Engineer: Which surface of the target does this nanobody cover? The target is a SpaA-like prealbumin fold domain-containing protein from a Saprospiraceae bacterium.

Target: MDKSSALIAVLLALLPSACQREELPSLPTEPPATYSTISVMVRLCDFSEDPFCEATTPIAGANVRIFASEKDLQFGEPVLFQKTTGGDGNARFDQLEGGRYYYLETQASQGIQASIESTPNNGIAYHEVLYFE

Starting binder: QVQLVESGGGLVQPRGSLRLSCAASGFTINFMNMSWYRQAPGKEREMVSTISSDGSKTNYSDSVKGRFTISRDNAKNTVYLHMNSLKPEDTAVYYCNAFGQPNLPWGQGTQVTVSS

Folding the sequences together gives this model.
Amino acid sequence: MDKSSALIAVLLALLPSACQREELPSLPTEPPATYSTISVMVRLCDFSEDPFCEATTPIAGANVRIFASEKDLQFGEPVLFQKTTGGDGNARFDQLEGGRYYYLETQASQGIQASIESTPNNGIAYHEVLYFE
Amino acid sequence: QVQLVESGGGLVQPRGSLRLSCAASGFTINFMNMSWYRQAPGKEREMVSTISSDGSKTNYSDSVKGRFTISRDNAKNTVYLHMNSLKPEDTAVYYCNAFGQPNLPWGQGTQVTVSS
């Protein structure tokens, strides 16, 4: 059994090819996707006792809606994403487009708030929504 | 494109008054909690006053309580700080921003100088 053919094939793979297969440039119609997260924390602050909101408590069951634009938020549609906060007061939105603004509406028993957040190209934006009592 | 622009600062005598304005562009401040901050030379930026999104709740640092009044005009997309009974220790650059959220881009601020 002759193993010389396998060694020759490996050595030829190491030589620079006179006919390099230049990778045809993919048409640059779309940049690589960047994905980011907004981690929303909805909290209650006793504003009279804790004016700097250092010891807030979580608000569970708050409804968080995300829109692509302020106009969409004002119309209430289209909603890109929607979640309610868990017992820790958090709602996490993964796989958002990086490097842009998102518009948020939070609804809790204490009222409705709008906010704006920018996403990094890849990573997590931490977003706090404070209700005052 | 998102901007906050502070104005209305200036040189004023002790016990004088000023009205600061914070105009927002590229977004609407309705339903956002908004704050005024100040930074004196060699000091950290400190919160001065906060107004809740619906305008129903306000808070002030102890150093300005009773002398400053925060307000908002959502139709003009603007937050105000009415400053009365000014003291030399109020001398600082004043900034606005959203309270409790990741920082929006800071404006250049507006200088308030109280001389004796």
């Amino acid at each position: 059994m002759d193993k010389s053919s396998a060694l020759i094939a490996v050595l030829l793979a190491l030589l620079p090819s006179a006919c390099q297969r230049e990778e045809l440039p993919s048409l640059p119609t779309e940049p690589p996707a960047t994905y980011s997260t907004i981690s929303v924390m909805v909290r209650l602050c006793d504003f009279s006792e804790d004016p700097f909101c250092e010891a807030t408590t979580p608000i569970a069951g708050a409804n968080v809606r995300i829109f692509a634009s302020e106009k969409d938020l004002q119309f209430g549609e289209p909603v890109l994403f929607q979640k309610t906060t868990g017992g820790d007061g958090n709602a996490r939105f993964d796989q958002l487009e990086g490097g842009r603004y998102y518009y948020l509406e939070t609804q809790a028993s204490q009222g409705i708030q709008a906010s704006i957040e920018s996403t990094p190209n890849n990573g997590i934006a931490y977003h706090e929504v404070l209700y005052f009592e | 494109q998102v901007q906050l622009v502070e104005s209305g600062g200036g040189l004023v005598q002790p016990r004088g008054s000023l009205r600061l304005s914070c105009a927002a562009s590229g977004f609407t401040i309705n339903f956002m909690n908004m704050s005024w901050y100040r930074q004196a030379p060699g000091k950290e930026r400190e919160m001065v006053s906060t107004i809740s999104s619906d305008g129903s709740k306000t808070n002030y640092s102890d150093s300005v309580k009773g002398r400053f009044t925060i307000s908002r005009d959502n139709a003009k997309n603007t937050v105000y700080l009415h400053m009365n009974s000014l003291k030399p220790e109020d001398t600082a650059v004043y900034y606005c921003n959203a309270f409790g959220q990741p920082n929006l881009p800071w404006g250049q601020g507006t200088q308030v100088t109280v001389s004796s």

Analyst: It covers several strands and an adjoining loop with exposed aromatic side chains. All structures and binding outcomes here are computed, not measured. Numbering runs sequentially along each chain, without an antibody scheme.

Engineer: What does the binder mutation Gly100Lys do in the first round?

Analyst: This CDR3 glycine only grazes target Glu128. Lysine comes out far ahead in the prediction and enters the parent sequence, the best design so far. It forms a salt bridge with target Glu128, hydrogen-bonds to the Cys53 backbone and lies against Leu130, probably filling unused space.

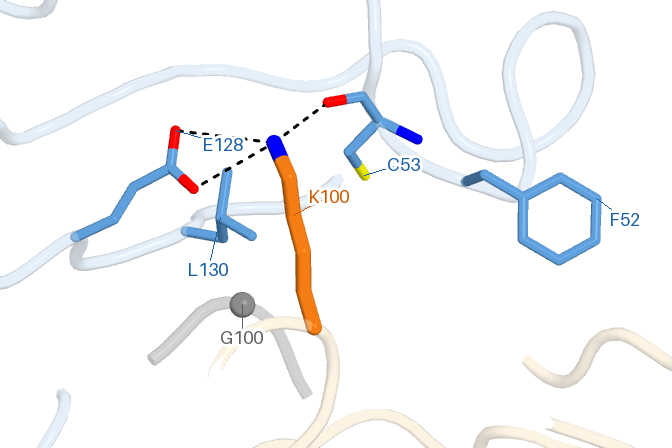
Gly100Lys, with the old residue gray, the new one orange, and target Phe52, Cys53, Glu128 and Leu130 blue. In every panel, a dashed line is a polar contact in that particular model; some don't hold up in repeat predictions, and the text doesn't count them.

Engineer: And Asn33Ser/Thr50Glu?

Analyst: Asn33 in CDR1 hydrogen-bonds to the target's Leu130 backbone, Thr50 in CDR2 touches target Phe47, and both meet target Phe132. The pair is predicted to be very harmful, and no reliable pose emerges. A lost hydrogen bond or a charge beside aromatic rings could be responsible.

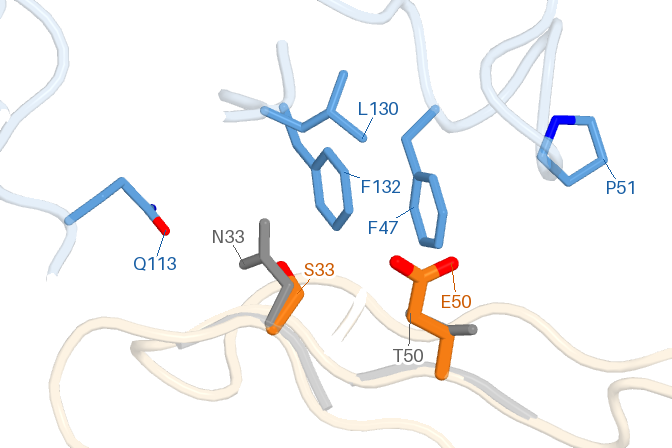
Asn33Ser/Thr50Glu laid onto the parent's pose, near target Phe47, Leu130 and Phe132.

Engineer: What about Leu104Ser?

Analyst: This CDR3 leucine rests on target Ile116. Serine falls far behind in the prediction. The binder has no dependable placement, suggesting that this hydrophobic contact helps seat it.

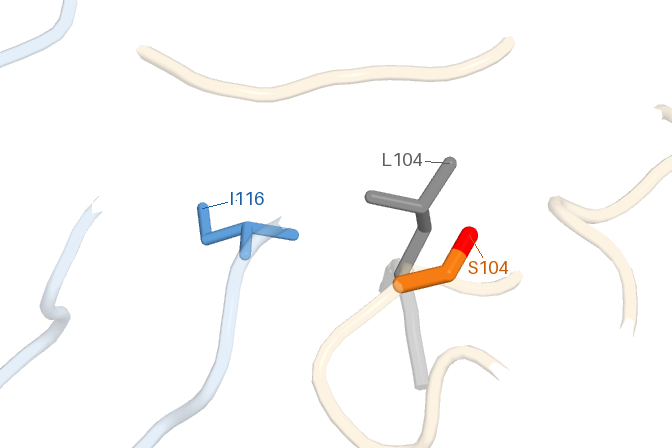
Leu104Ser laid onto the parent's pose, beside target Ile116.

Engineer: How does Gln101Asp fare?

Analyst: The CDR3 glutamine touches target Glu128 and hydrogen-bonds to its backbone. Aspartate is predicted to be very harmful. It keeps no steady contact and the pose shifts, perhaps because it is shorter and repelled by the glutamate.

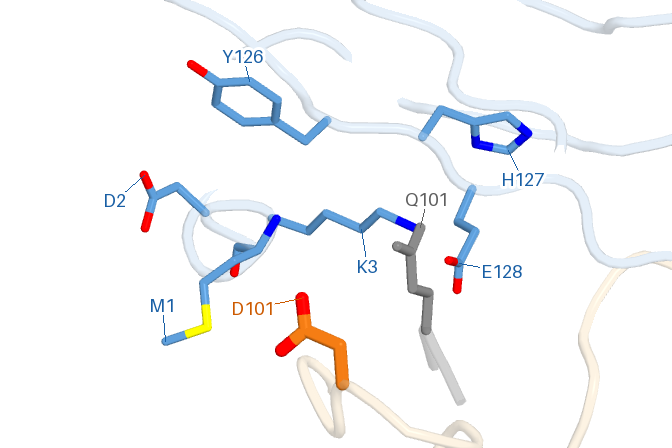
Gln101Asp with target Tyr126, His127 and Glu128.

Engineer: And Asn33Leu/Phe99Gly?

Analyst: Asn33 bonds to the target backbone, while Phe99 in CDR3 nestles among target Phe47, Phe52, Cys53, Leu130 and Phe132. The prediction puts this pair far behind, without a convincing pose. Losing either the polar group or the ring might explain it.

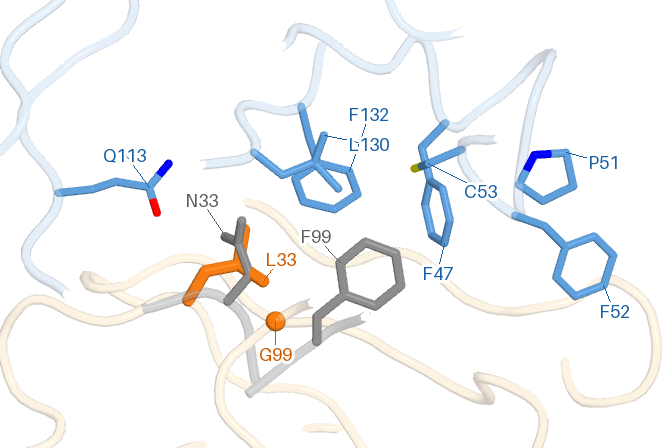
Asn33Leu/Phe99Gly with target Phe47, Phe52, Leu130 and Phe132.

Engineer: What does Phe99Gln do alone?

Analyst: It replaces the ring in that same cluster and is predicted to be very harmful. The pose is again uncertain, and a polar amide probably suits these greasy neighbors poorly.

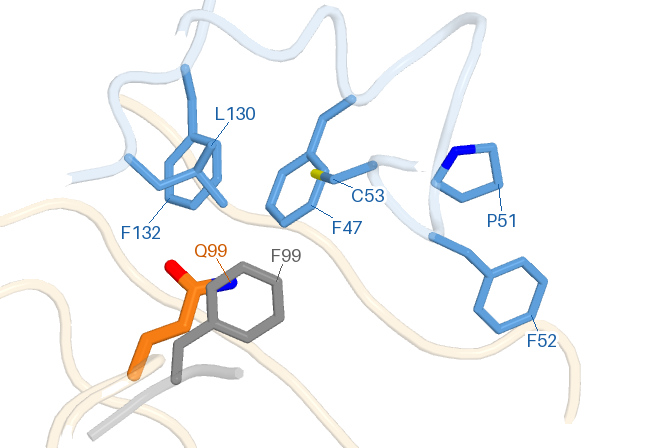
Phe99Gln among target Phe47, Phe52, Cys53, Leu130 and Phe132.

Engineer: What about Ser53Phe/Asn59Ser in CDR2?

Analyst: Ser53 hardly reaches target Gln113; Asn59 touches target Phe47 and Pro51 and bonds to the former's backbone. The pair comes out ahead in the prediction, and both join the parent sequence. The new ring covers target Gly111, Ile112, Gln113 and Tyr131, while Ser59 retains only packing against target Phe47. The ring plausibly outweighs that loss, though neither mutation appears alone.

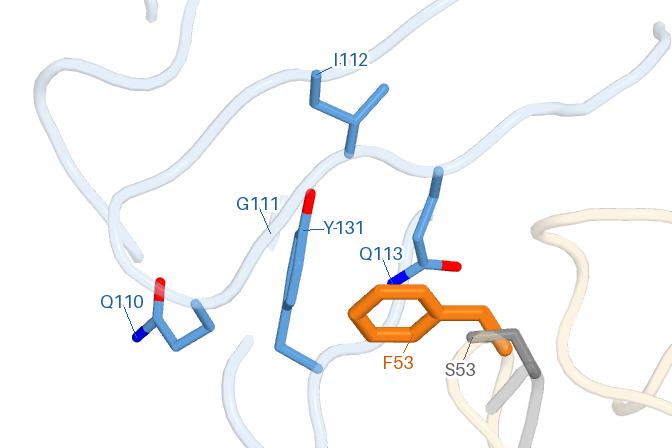
Ser53Phe with target Gly111, Ile112, Gln113 and Tyr131.

Engineer: And Phe99Leu?

Analyst: Phe99 now meets target Phe52, Cys53, Leu130 and Phe132. Leucine comes out behind in the prediction. It keeps the two strand contacts but misses target Phe52 and Cys53 in the loop, so size seems to matter alongside hydrophobicity.

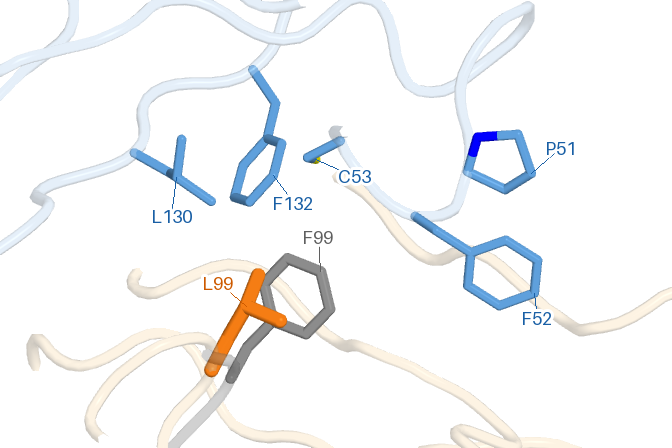
Phe99Leu with target Phe52, Cys53, Leu130 and Phe132.

Engineer: How about Lys100Leu?

Analyst: In this parent sequence, Lys100 hydrogen-bonds to the backbone of target Phe52 and Cys53 and touches Leu130. Leucine is predicted to be very harmful. It merely brushes all three, probably for want of lysine's reach and hydrogen-bonding tip.

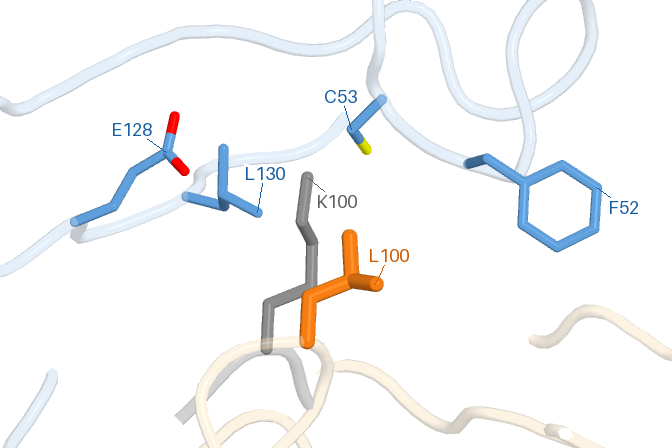
Lys100Leu with target Phe52, Cys53, Glu128 and Leu130.

Engineer: What happens with Thr50Arg/Lys100Arg?

Analyst: Thr50 sits against target Phe47 and Phe132, and Lys100 holds the loop backbone. The pair lands far behind in the prediction. Arg100 keeps those bonds and adds a salt bridge to target Glu128; Arg50 bonds to the target's Pro51 backbone but leaves Phe132. Bulk at binder position 50 may be the problem, but this round cannot separate the two.

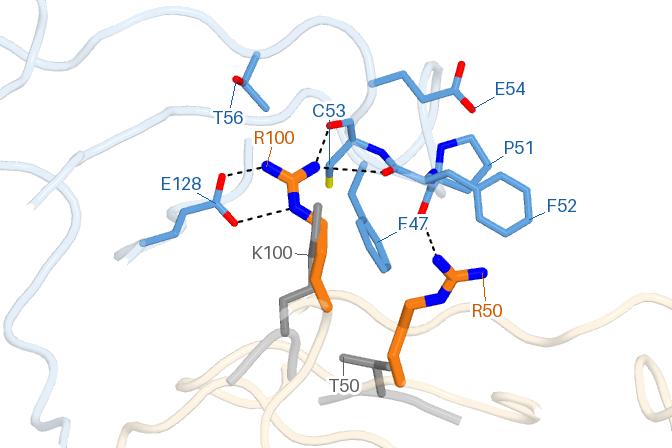
Thr50Arg/Lys100Arg with target Phe47, Pro51, Phe52, Cys53 and Glu128.

Engineer: And Thr50Arg by itself?

Analyst: Replacing just the threonine beside those two rings is also predicted to be very harmful. Arginine again trades target Phe132 for a bond to Pro51, suggesting that a compact, uncharged residue fits better. The separate effect of Lys100Arg remains unknown.

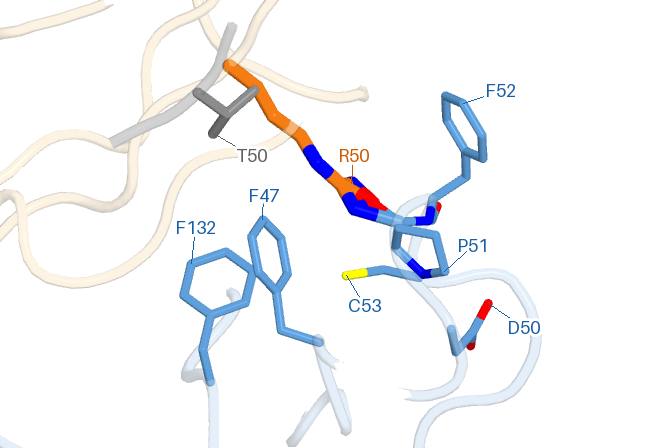
Thr50Arg with target Phe47, Pro51 and Phe132.

Engineer: What about Asn33Gln/Lys57Asn?

Analyst: Asn33 bonds to target Leu130, and Lys57 in CDR2 lies along target Phe47, Phe132 and Glu133. The prediction leaves this variant far behind, with no trustworthy pose. A longer amide might misplace the hydrogen bond, or the lysine's contacts might be missed.

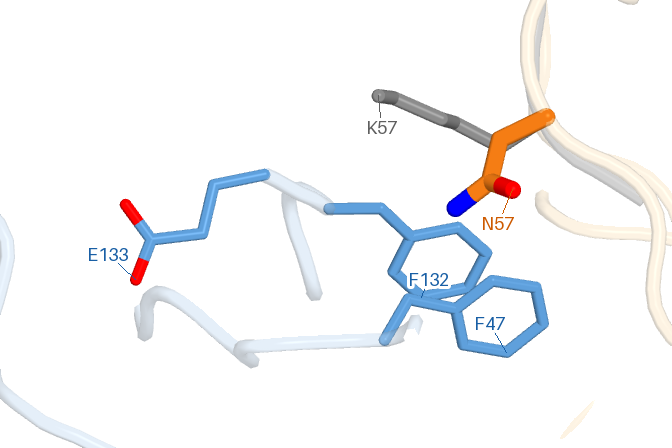
Lys57Asn laid onto the parent's pose, near target Phe47, Phe132 and Glu133.

Engineer: And Thr58Ala?

Analyst: This CDR2 threonine only skims target Phe47. Alanine is predicted to be harmful. It makes just as little contact, and although some packing changes elsewhere, the contacts offer no clear explanation.

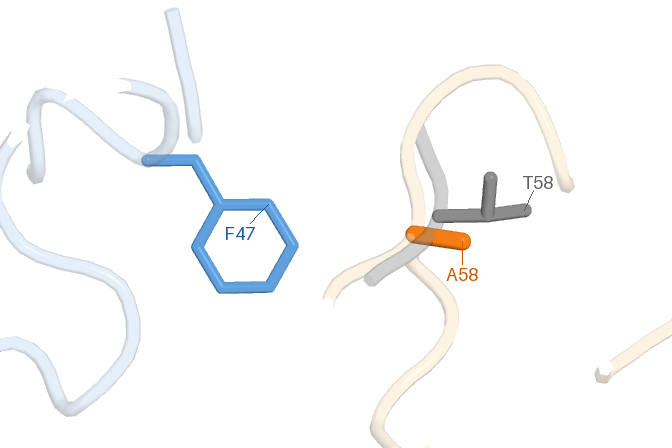
Thr58Ala beside target Phe47.

Engineer: How does Ser59His fare?

Analyst: Ser59 touches only target Phe47. Histidine is predicted to be helpful and joins the parent sequence. It reaches both target Phe47 and Pro51, so its ring probably covers the loop better.

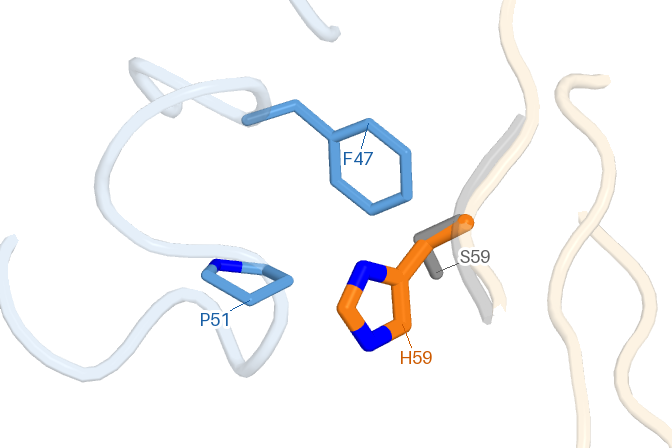
Ser59His with target Phe47 and Pro51.

Engineer: What about Asn30Ser/Phe31Tyr in CDR1?

Analyst: Asn30 scarcely meets target Ala114; Phe31 touches target Gln113 and shares a backbone hydrogen bond with Ala114. The pair is predicted to be harmless but no better, so the parent sequence stays. Tyr31 loses the packing yet keeps the backbone bond, which may be what matters here.

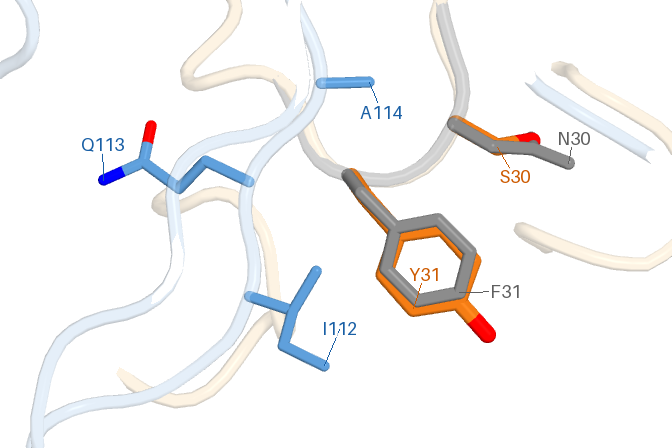
Asn30Ser/Phe31Tyr with target Ile112, Gln113 and Ala114.

Engineer: And Gly26Ser/Lys57Thr?

Analyst: The backbone of Gly26 in CDR1 bonds to target Tyr103, while Lys57 touches target Phe47, Phe132 and Glu133. This pair comes out behind in the prediction. Ser26 lacks that bond, and Thr57 keeps both rings but misses target Glu133. Either loss could contribute.

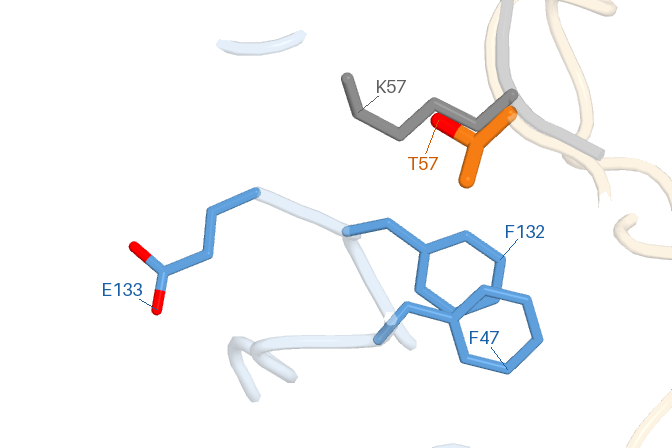
Lys57Thr with target Phe47, Phe132 and Glu133.

Engineer: What does Asn33Lys do?

Analyst: Asn33 still bonds to the target's Leu130 backbone and touches Phe132. Lysine is predicted to be very harmful, leaving no reliable pose. A long, charged chain probably cannot fit where the short amide does.

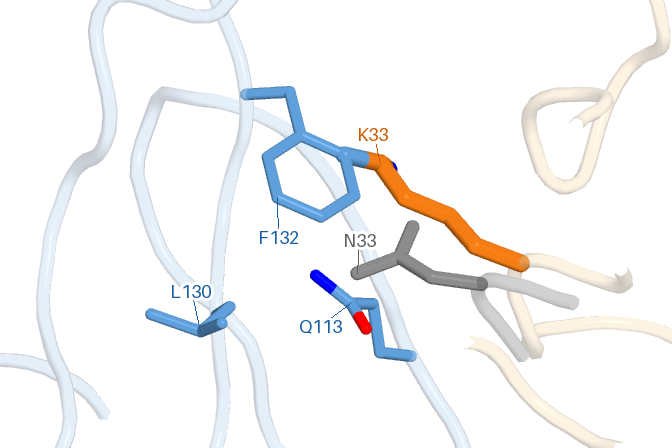
Asn33Lys with target Gln113, Leu130 and Phe132.

Engineer: And Asn33Ile?

Analyst: The same two contacts are at stake. Isoleucine comes out far behind in the prediction, and the binder's placement is unresolved. It is near asparagine's size, so the missing hydrogen bond is a likely cause, though branching could also matter.

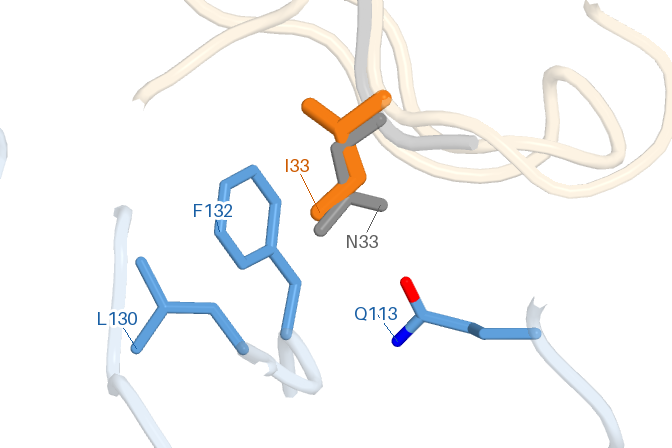
Asn33Ile with target Gln113, Leu130 and Phe132.

Engineer: Which design is best overall?

Analyst: The one carrying Ser53Phe/Asn59His/Gly100Lys comes out far ahead of the start in the prediction, with a confidently modelled interface.

Final binder: QVQLVESGGGLVQPRGSLRLSCAASGFTINFMNMSWYRQAPGKEREMVSTISFDGSKTHYSDSVKGRFTISRDNAKNTVYLHMNSLKPEDTAVYYCNAFKQPNLPWGQGTQVTVSS

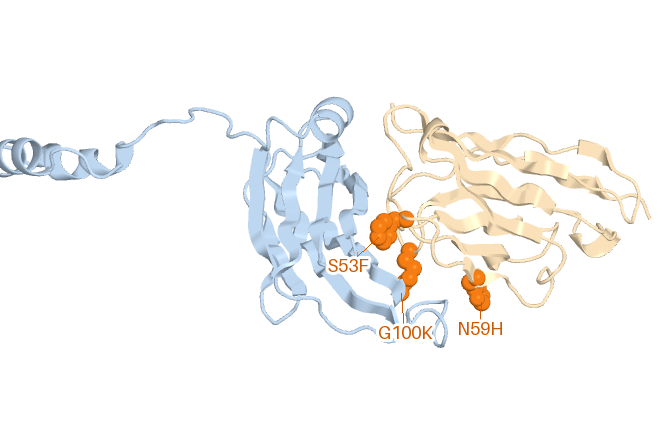
The final complex, with the target pale blue, the binder pale orange, and side chains that differ from the start as orange spheres.

Engineer: So what does this target want from a binder?

Analyst: The predictions favor hydrophobic packing combined with hydrogen bonds to the target's backbone. On the binder, that means a large aromatic at 99 to span loop and strand, a compact threonine at 50, and a hydrophobic leucine at 104. Histidine at 59 covers the loop, and phenylalanine at 53 probably extends the packing across the strands.

For the backbone bonds, they favor the binder's short amide at 33, long lysine at 100 and neutral glutamine at 101. Binder positions 30 and 31 appear to tolerate conservative change. The predictions argue against replacing Asn33, shrinking Phe99 or making it polar, and placing arginine at 50, leucine at 100, aspartate at 101 or serine at 104.